# A nanobody against a MoaD/ThiS family protein, mutation by mutation

The target, a MoaD/ThiS family protein from Lactobacillaceae: MVTVQLRGIAEGRLGVNHIAYDLRLGSKVKDMIKKVVSLDEDLKHNIFNTTLNEPRKLCRVLVNGELAQFNQTLKTTDSVALVGVVTCDG

The starting binder, a nanobody of 113 residues: DVQLVESGGGLVQPGGSLRLSCAASESDFSYYNWAWYRQGPGEQRELVAVIFSLGVLGYADSVKGRFTISRDNAKNMVYLLMSNLRPEDTAVYYCNRYKGGPWGQGTQVTVSS

Modelled complex:
Amino acid sequence: MVTVQLRGIAEGRLGVNHIAYDLRLGSKVKDMIKKVVSLDEDLKHNIFNTTLNEPRKLCRVLVNGELAQFNQTLKTTDSVALVGVVTCDG
Amino acid sequence: DVQLVESGGGLVQPGGSLRLSCAASESDFSYYNWAWYRQGPGEQRELVAVIFSLGVLGYADSVKGRFTISRDNAKNMVYLLMSNLRPEDTAVYYCNRYKGGPWGQGTQVTVSS
């Protein structure tokens, strides 16, 4: 299990600041994003491109304080933050 | 149409532990996401923990590492294990479907030396 800190729209939509994610559900950053966004329909629209089945490019995940690649493998010792960036027009 | 019965509250000293239980009269219990909320004196009700049907657990900052939510789909039960309790955890605790209503009576938790 890895603890994922939620920031931005993910925190606002889900109402919690932390989730426990089981790496057996998929250990890649992309797998974690897909699972988390499935918890809320509006969150899915803001973070995940369901047509291309991939996270939006504005979706950011930090692993141990550094920007992570979507195909990066998570470990239980990692410090993970999911930052959903919603860019307004302008 | 959901009926909710919370139990397990009480008076405990700081640092103590309690286990709250919630019996839900819901035929599709395993389909729903379940949550615990609390309301302190003069405060708004706040979400403290959620258990999603997909197996993800969520917590508020104020309780992370101290509270554990769980469920028993066979018994239609939701639990909240509270450890290392603090005076600021004093509240009436309610269970419900995540982002749901109506509310049960709740169970009082009082943390005082």
């Amino acid at each position: 299990m890895v603890t994922v800190q939620l920031r931005g729209i993910a925190e606002g939509r889900l109402g919690v600041n932390h989730i426990a994610y089981d790496l057996r559900l998929g250990s890649k950053v992309k797998d974690m994003i897909k699972k988390v966004v499935s918890l809320d329909e509006d969150l899915k629209h803001n973070i995940f491109n369901t047509t291309l089945n991939e996270p939006r490019k504005l979706c950011r995940v930090l692993v141990n304080g550094e920007l992570a690649q979507f195909n990066q493998t998570l470990k239980t010792t990692d410090s993970v933050a999911l930052v959903g960036v919603v860019t307004c027009d302008g | 149409d959901v009926q909710l019965v919370e139990s397990g509250g009480g008076l405990v000293q700081p640092g103590g532990s309690l286990r709250l239980s919630c019996a839900a009269s819901e035929s599709d219990f395993s389909y729903y996401n379940w949550a615990w909320y609390r309301q302190g004196p003069g405060e708004q009700r706040e979400l403290v923990a959620v258990i999603f049907s997909l197996g993800v657990l969520g917590y508020a900052d104020s309780v992370k590492g101290r509270f554990t939510i769980s469920r028993d789909n066979a018994k239609n039960m939701v639990y909240l294990l509270m450890s290392n309790l603090r005076p600021e955890d004093t509240a009436v605790y309610y269970c419900n479907r995540y982002k749901g209503g109506p509310w049960g009576q709740g169970t009082q938790v009082t943390v005082s030396s």

Numbering is sequential along each chain and follows no antibody scheme. The site on the target comprises helix residues R13, L14, L25, K35, V36, S38 and L39, a strand from N17 to Y21, and loop residues M1, G15, V16 and D40.

At the start, the binder's CDR2 pairs with that strand through backbone hydrogen bonds from L57 and Y59, while its F52, L54 and V56 gather around target L39. Binder L47 and V50 cover target V16, and framework residues D61 and K64 meet target H18. In CDR3, Y98 and K99 reach target R13, L14 and D40.

All structures and binding outcomes here are computed, and none comes from an experiment. Each variant is made from, and compared with, the best design so far, called the parent sequence. Mutations are always in the binder.

## CDR2 around target L39

If F52M is introduced, binding is predicted to weaken greatly. The parent's F52 rests against target L39, but with methionine the binder has no reliable pose. A flexible chain may be a poor substitute for the ring, although without a pose this remains an inference. F52 stays.

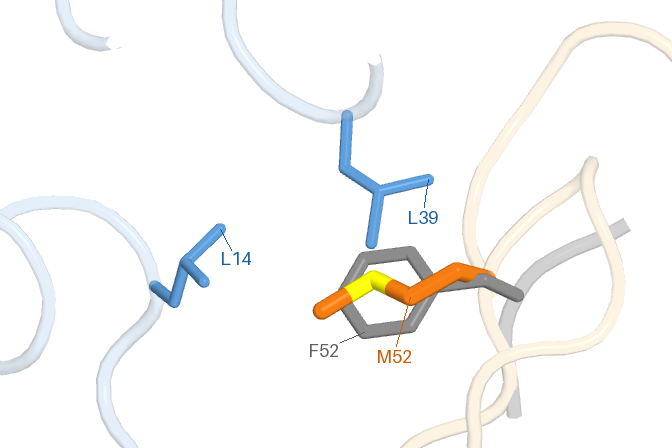
F52M is shown with the old side chain in gray, the new one in orange, and target L14 and L39 in blue. Dashes in these pictures mark polar contacts in a single prediction; the text counts only contacts that most of the models share.

V56Y is a large predicted loss for binding. Binder V56 lies against target I19 and L39, and the tyrosine variant cannot be placed with confidence. The likely difficulty is fitting a big ring into a space that suits valine. The mutation is dropped.

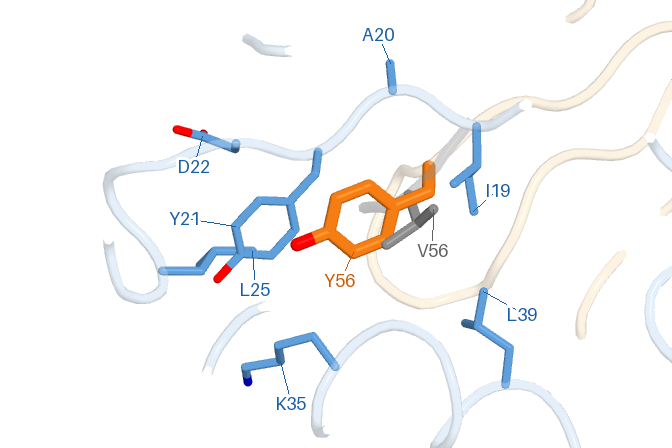
V56Y is shown among target residues including I19, Y21, K35 and L39.

The L54Q variant is set against the parent sequence, and its modelled binding is superior. Leucine touches only target L39, whereas glutamine also reaches K35, which binder V56 now contacts too. A longer side chain with a polar tip plausibly suits this boundary between hydrophobic and charged surface. L54Q enters the parent sequence.

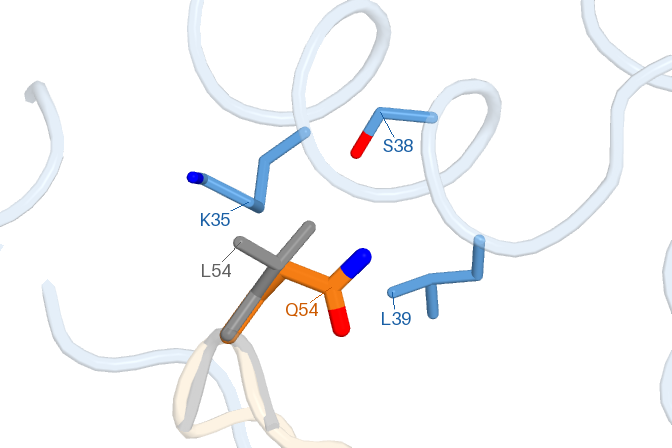
L54Q is shown beside target K35, S38 and L39.

## CDR3, the target strand and the hydrophobic patch

If Y98F and K99Y are introduced together, binding is expected to fall sharply. In the parent, Y98 leans on target L14 and hydrogen-bonds to its backbone, while K99 bonds to the backbone of target R13. The mutations remove the hydroxyl at 98 and the charged amine at 99, and no dependable pose remains. Either could be responsible, and neither is kept.

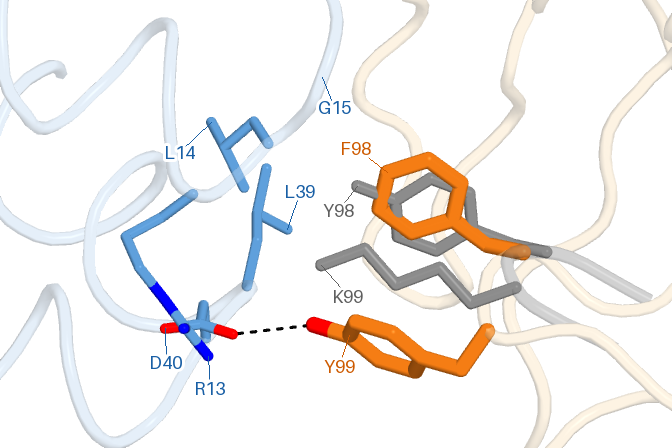
Y98F and K99Y are shown with target R13, L14, G15, L39 and D40.

Y59N is a loss for predicted binding. Asparagine keeps the backbone hydrogen bonds that tyrosine makes with target N17 and H18, so the contacts do not explain the result. One possibility is that asparagine is less suited to an extended strand. Y59 stays.

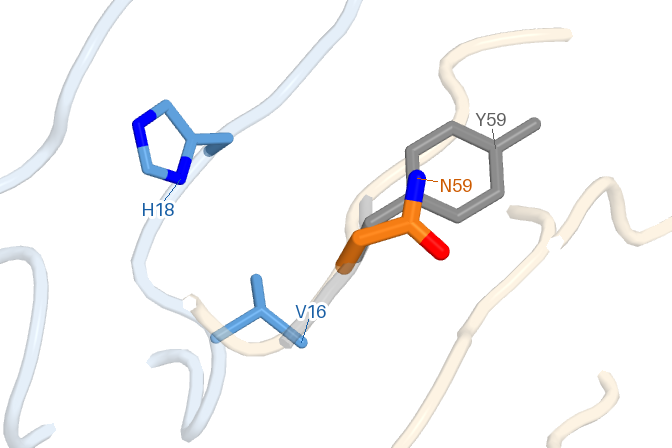
Y59N is shown next to target V16 and H18.

Set against the parent sequence, the F52H variant is far inferior in modelled binding. Histidine offers a ring where phenylalanine meets target L39, yet the complex has no convincing arrangement. A smaller, more polar ring apparently cannot stand in for phenylalanine in this parent, which is retained.

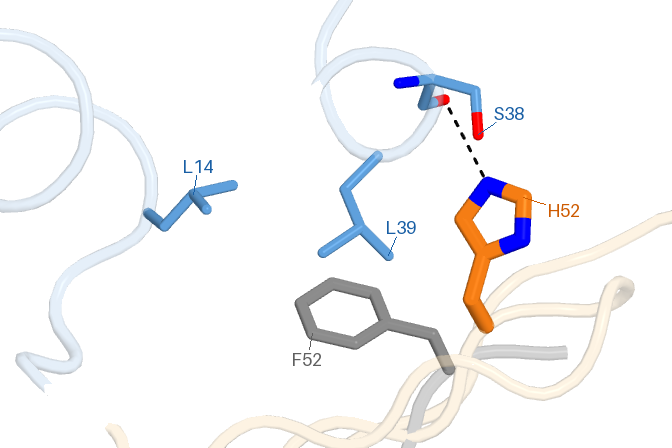
F52H is shown with target L14, S38 and L39.

If Y98L is introduced, binding is predicted to be much weaker. Leucine is hydrophobic, but it lacks both the flat ring and the hydroxyl that tyrosine brings to target L14. The variant has no reliable pose to show which matters more, and it is discarded.

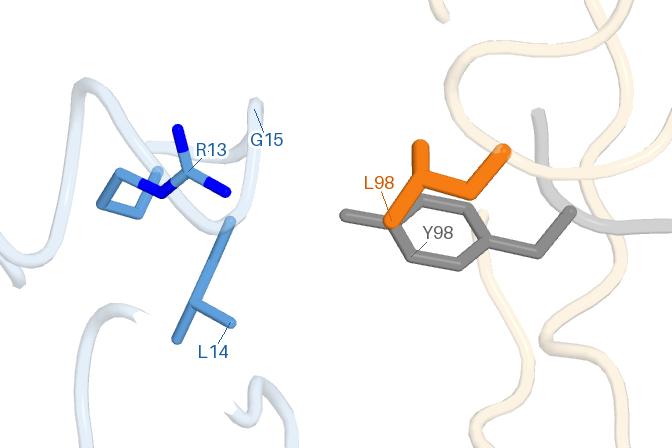
Y98L is shown near target R13, L14 and G15.

The pair V56I and L57T is binding-neutral in the prediction. Binder I56 keeps contact with target I19 and L39, gives up K35, and adds Y21 and L25. Binder T57 preserves the backbone bond to target A20, which needs no particular side chain. Elsewhere, binder K99 comes close to the similarly charged target R13. The changes may be individually mild or may cancel, and the parent sequence stands.

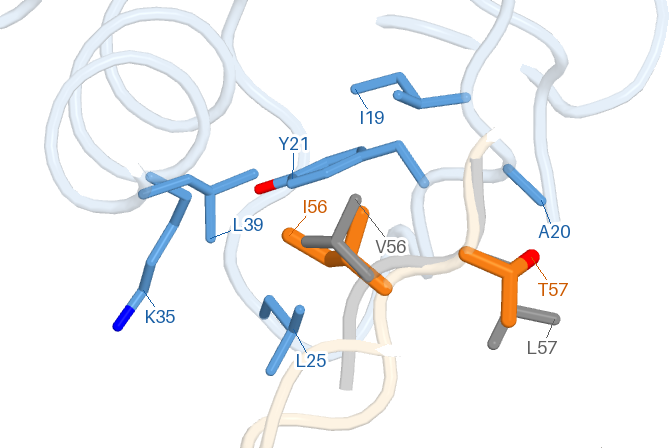
V56I and L57T are shown with target I19, A20, Y21, L25, K35 and L39.

Compared with the parent sequence, the F52L variant has far poorer computed binding. Leucine might seem a natural partner for target L39, but replacing the ring leaves the binder's placement uncertain. Hydrophobicity alone does not appear to be enough at position 52, and the mutation is dropped.

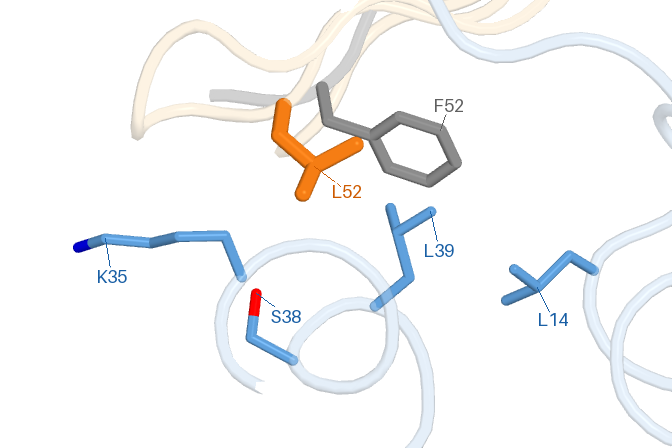
F52L is shown beside target L14, K35, S38 and L39.

If F52E and Y98R are both introduced, binding is expected to weaken severely. Charged side chains replace the rings that lie against target L39 and L14, and no trustworthy pose emerges. Burying charge beside leucines is generally costly, but this variant cannot separate the two effects. Neither mutation is carried forward.

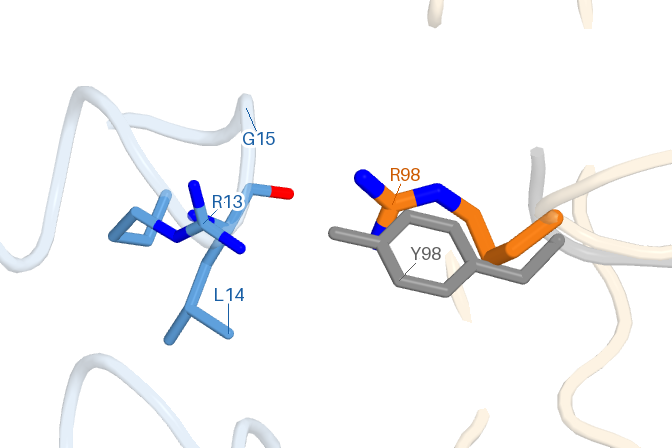
Y98R is shown near target R13, L14 and G15, with the variant laid onto the earlier design's pose.

V56S is a large loss for modelled binding. The parent's valine touches target I19, K35 and L39, whereas the serine variant cannot be positioned reliably. Taken with the tyrosine and isoleucine variants, this suggests that position 56 needs a branched hydrophobic side chain of moderate size. V56 stays.

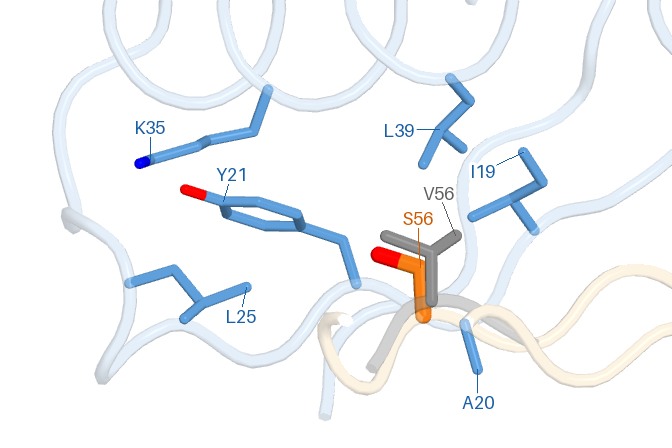
V56S is shown among target residues including I19, Y21, K35 and L39.

## CDR2 along the target helix at K35 and S38

The variant with V50I and Q54N is set against the parent sequence, and its predicted binding is inferior. Binder I50 touches target V16 just as valine does. Binder N54 trades glutamine's packing against target K35 and L39 for hydrogen bonds to S38 and the K35 backbone. Meanwhile, binder V56 loses target K35, binder D61 settles against target H18, and binder K99 nears the positive target R13. The new bonds may not repay the lost packing, though V50I could also be the cause. Both mutations are dropped.

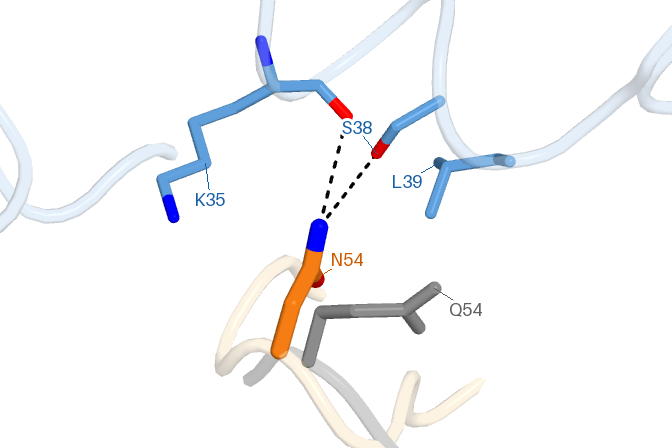
Q54N is shown with target K35, S38 and L39.

If F52N and Q54Y are introduced together, binding is predicted to improve. Binder N52 still touches target L39 and adds a hydrogen bond to the backbone of K35, which a phenylalanine side chain cannot make. Binder Y54 lies along target K35 and S38, giving up glutamine's contact with L39. The neighbours adjust as well: binder N33 bonds to the backbone of target L39, binder V50 packs against that leucine, and binder V56 exchanges it for target Y21.

The earlier losses at position 52 therefore do not mean that phenylalanine is indispensable. Asparagine may have the geometry to reach the helix backbone, or it may depend on the new ring at 54. Neither mutation is tested alone, so the credit goes to the pair, and both enter the parent sequence.

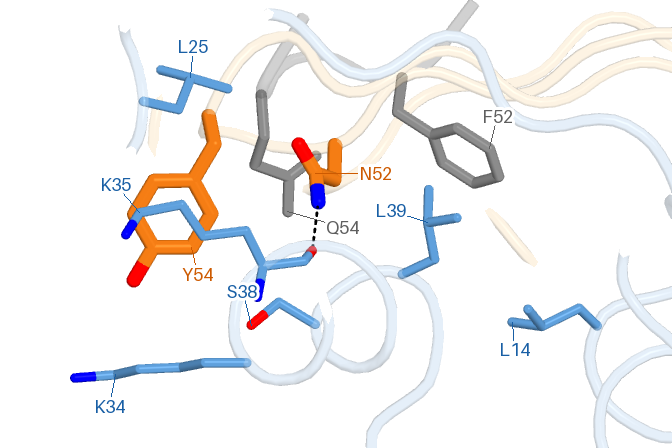
F52N and Q54Y are shown among target residues including K35, S38 and L39.

## CDR3 and CDR2 against the target helices

Y98R is a predicted loss for binding. In this parent, Y98 packs against target L14, L39 and D40, and hydrogen-bonds to D40 and the backbones of R13 and L14. Arginine keeps only the bond to L14. Binder K99 also loses its bond to target R13 and switches its salt bridge from target D40 to D42. The tyrosine seems to bridge two parts of the site in a way that arginine does not, even with an acidic residue nearby. Y98 stays.

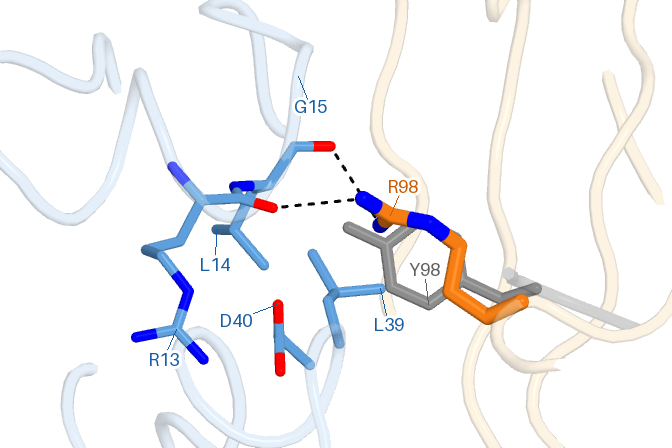
Y98R is shown with target R13, L14, G15, L39 and D40.

Set against the parent sequence, the Y54L variant is inferior in computed binding. Leucine keeps the contact with target K35 but loses S38. It has now fared worse than both glutamine and tyrosine, in different parents, which suggests that this surface prefers a longer side chain with a polar end. Y54 is retained.

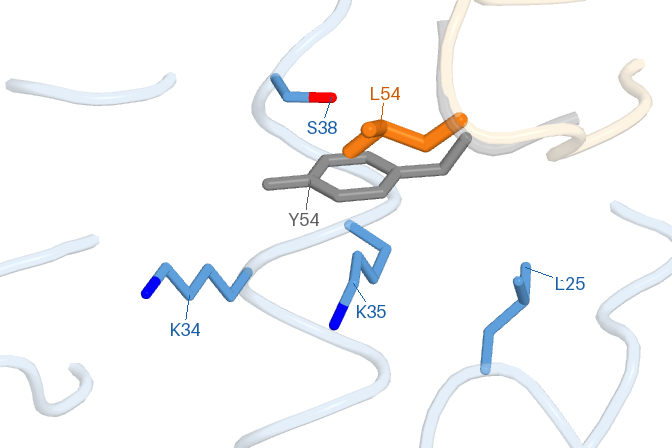
Y54L is shown beside target L25, K34, K35 and S38.

## Backbone pairing with the target strand

If Y59V is introduced, binding is expected to stay about the same. Valine keeps the backbone bond to target H18 and loses the one to N17. Asparagine keeps both and yet fares worse against its own parent, so these bonds do not explain the outcomes. The preference for strands that valine and tyrosine share is a possible reason. The parent sequence keeps Y59.

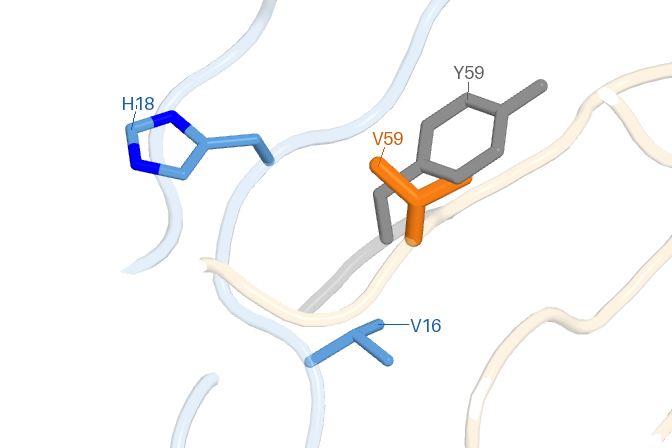
Y59V is shown next to target V16 and H18.

L57Q is a gain for predicted binding. Glutamine, like leucine, touches target A20 and pairs with its backbone, while elsewhere binder K99 loses its bond to target R13. These contacts do not account for the gain, though a polar side chain may be more comfortable here if it is partly exposed to water. L57Q is carried forward.

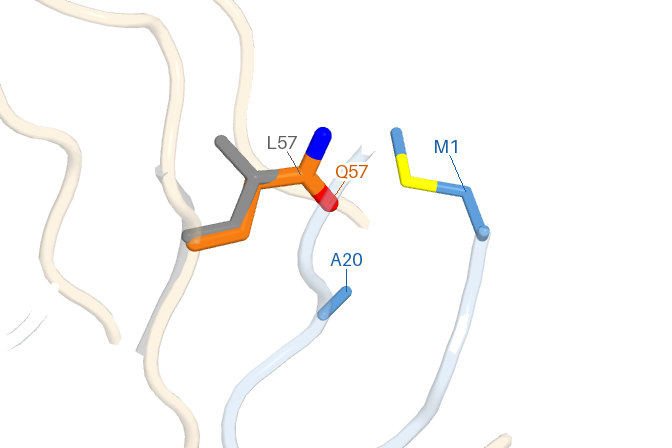
L57Q is shown with target M1 and A20.

## The whole interface

The best design overall carries F52N, L54Y and L57Q relative to the start. Its predicted binding is far better than that of the starting nanobody, and its interface is modelled with moderate confidence.

Its sequence is: DVQLVESGGGLVQPGGSLRLSCAASESDFSYYNWAWYRQGPGEQRELVAVINSYGVQGYADSVKGRFTISRDNAKNMVYLLMSNLRPEDTAVYYCNRYKGGPWGQGTQVTVSS

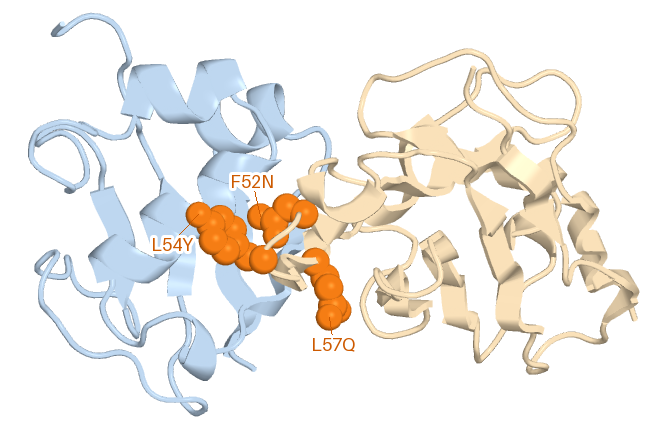
The final complex is shown with the target in pale blue, the binder in pale orange, and the side chains that differ from the start as orange spheres.

Along the target helix from K35 to L39, the predictions favor hydrophobic packing combined with hydrogen bonds. Binder N52 and Y54 do best as a pair, with N52 bonding to target S38 and the K35 backbone in the final model, and binder N33 and V50 helping to cover target L39. Methionine, histidine and leucine are strongly disfavored as single replacements for F52, and leucine is a poorer choice at 54. Position 56 favors valine, or possibly isoleucine, over small polar serine or bulky tyrosine.

At the target strand, the predictions favor backbone pairing through binder positions 57 and 59, with glutamine at 57 and tyrosine or valine, rather than asparagine, at 59. In CDR3 they favor keeping Y98, whose ring and hydroxyl suit the region of target L14 and D40, alongside binder K99 and its salt bridge to D40. Every variant that replaces Y98 is predicted to bind less well, so leucine, arginine and the Y98F and K99Y combination are best avoided.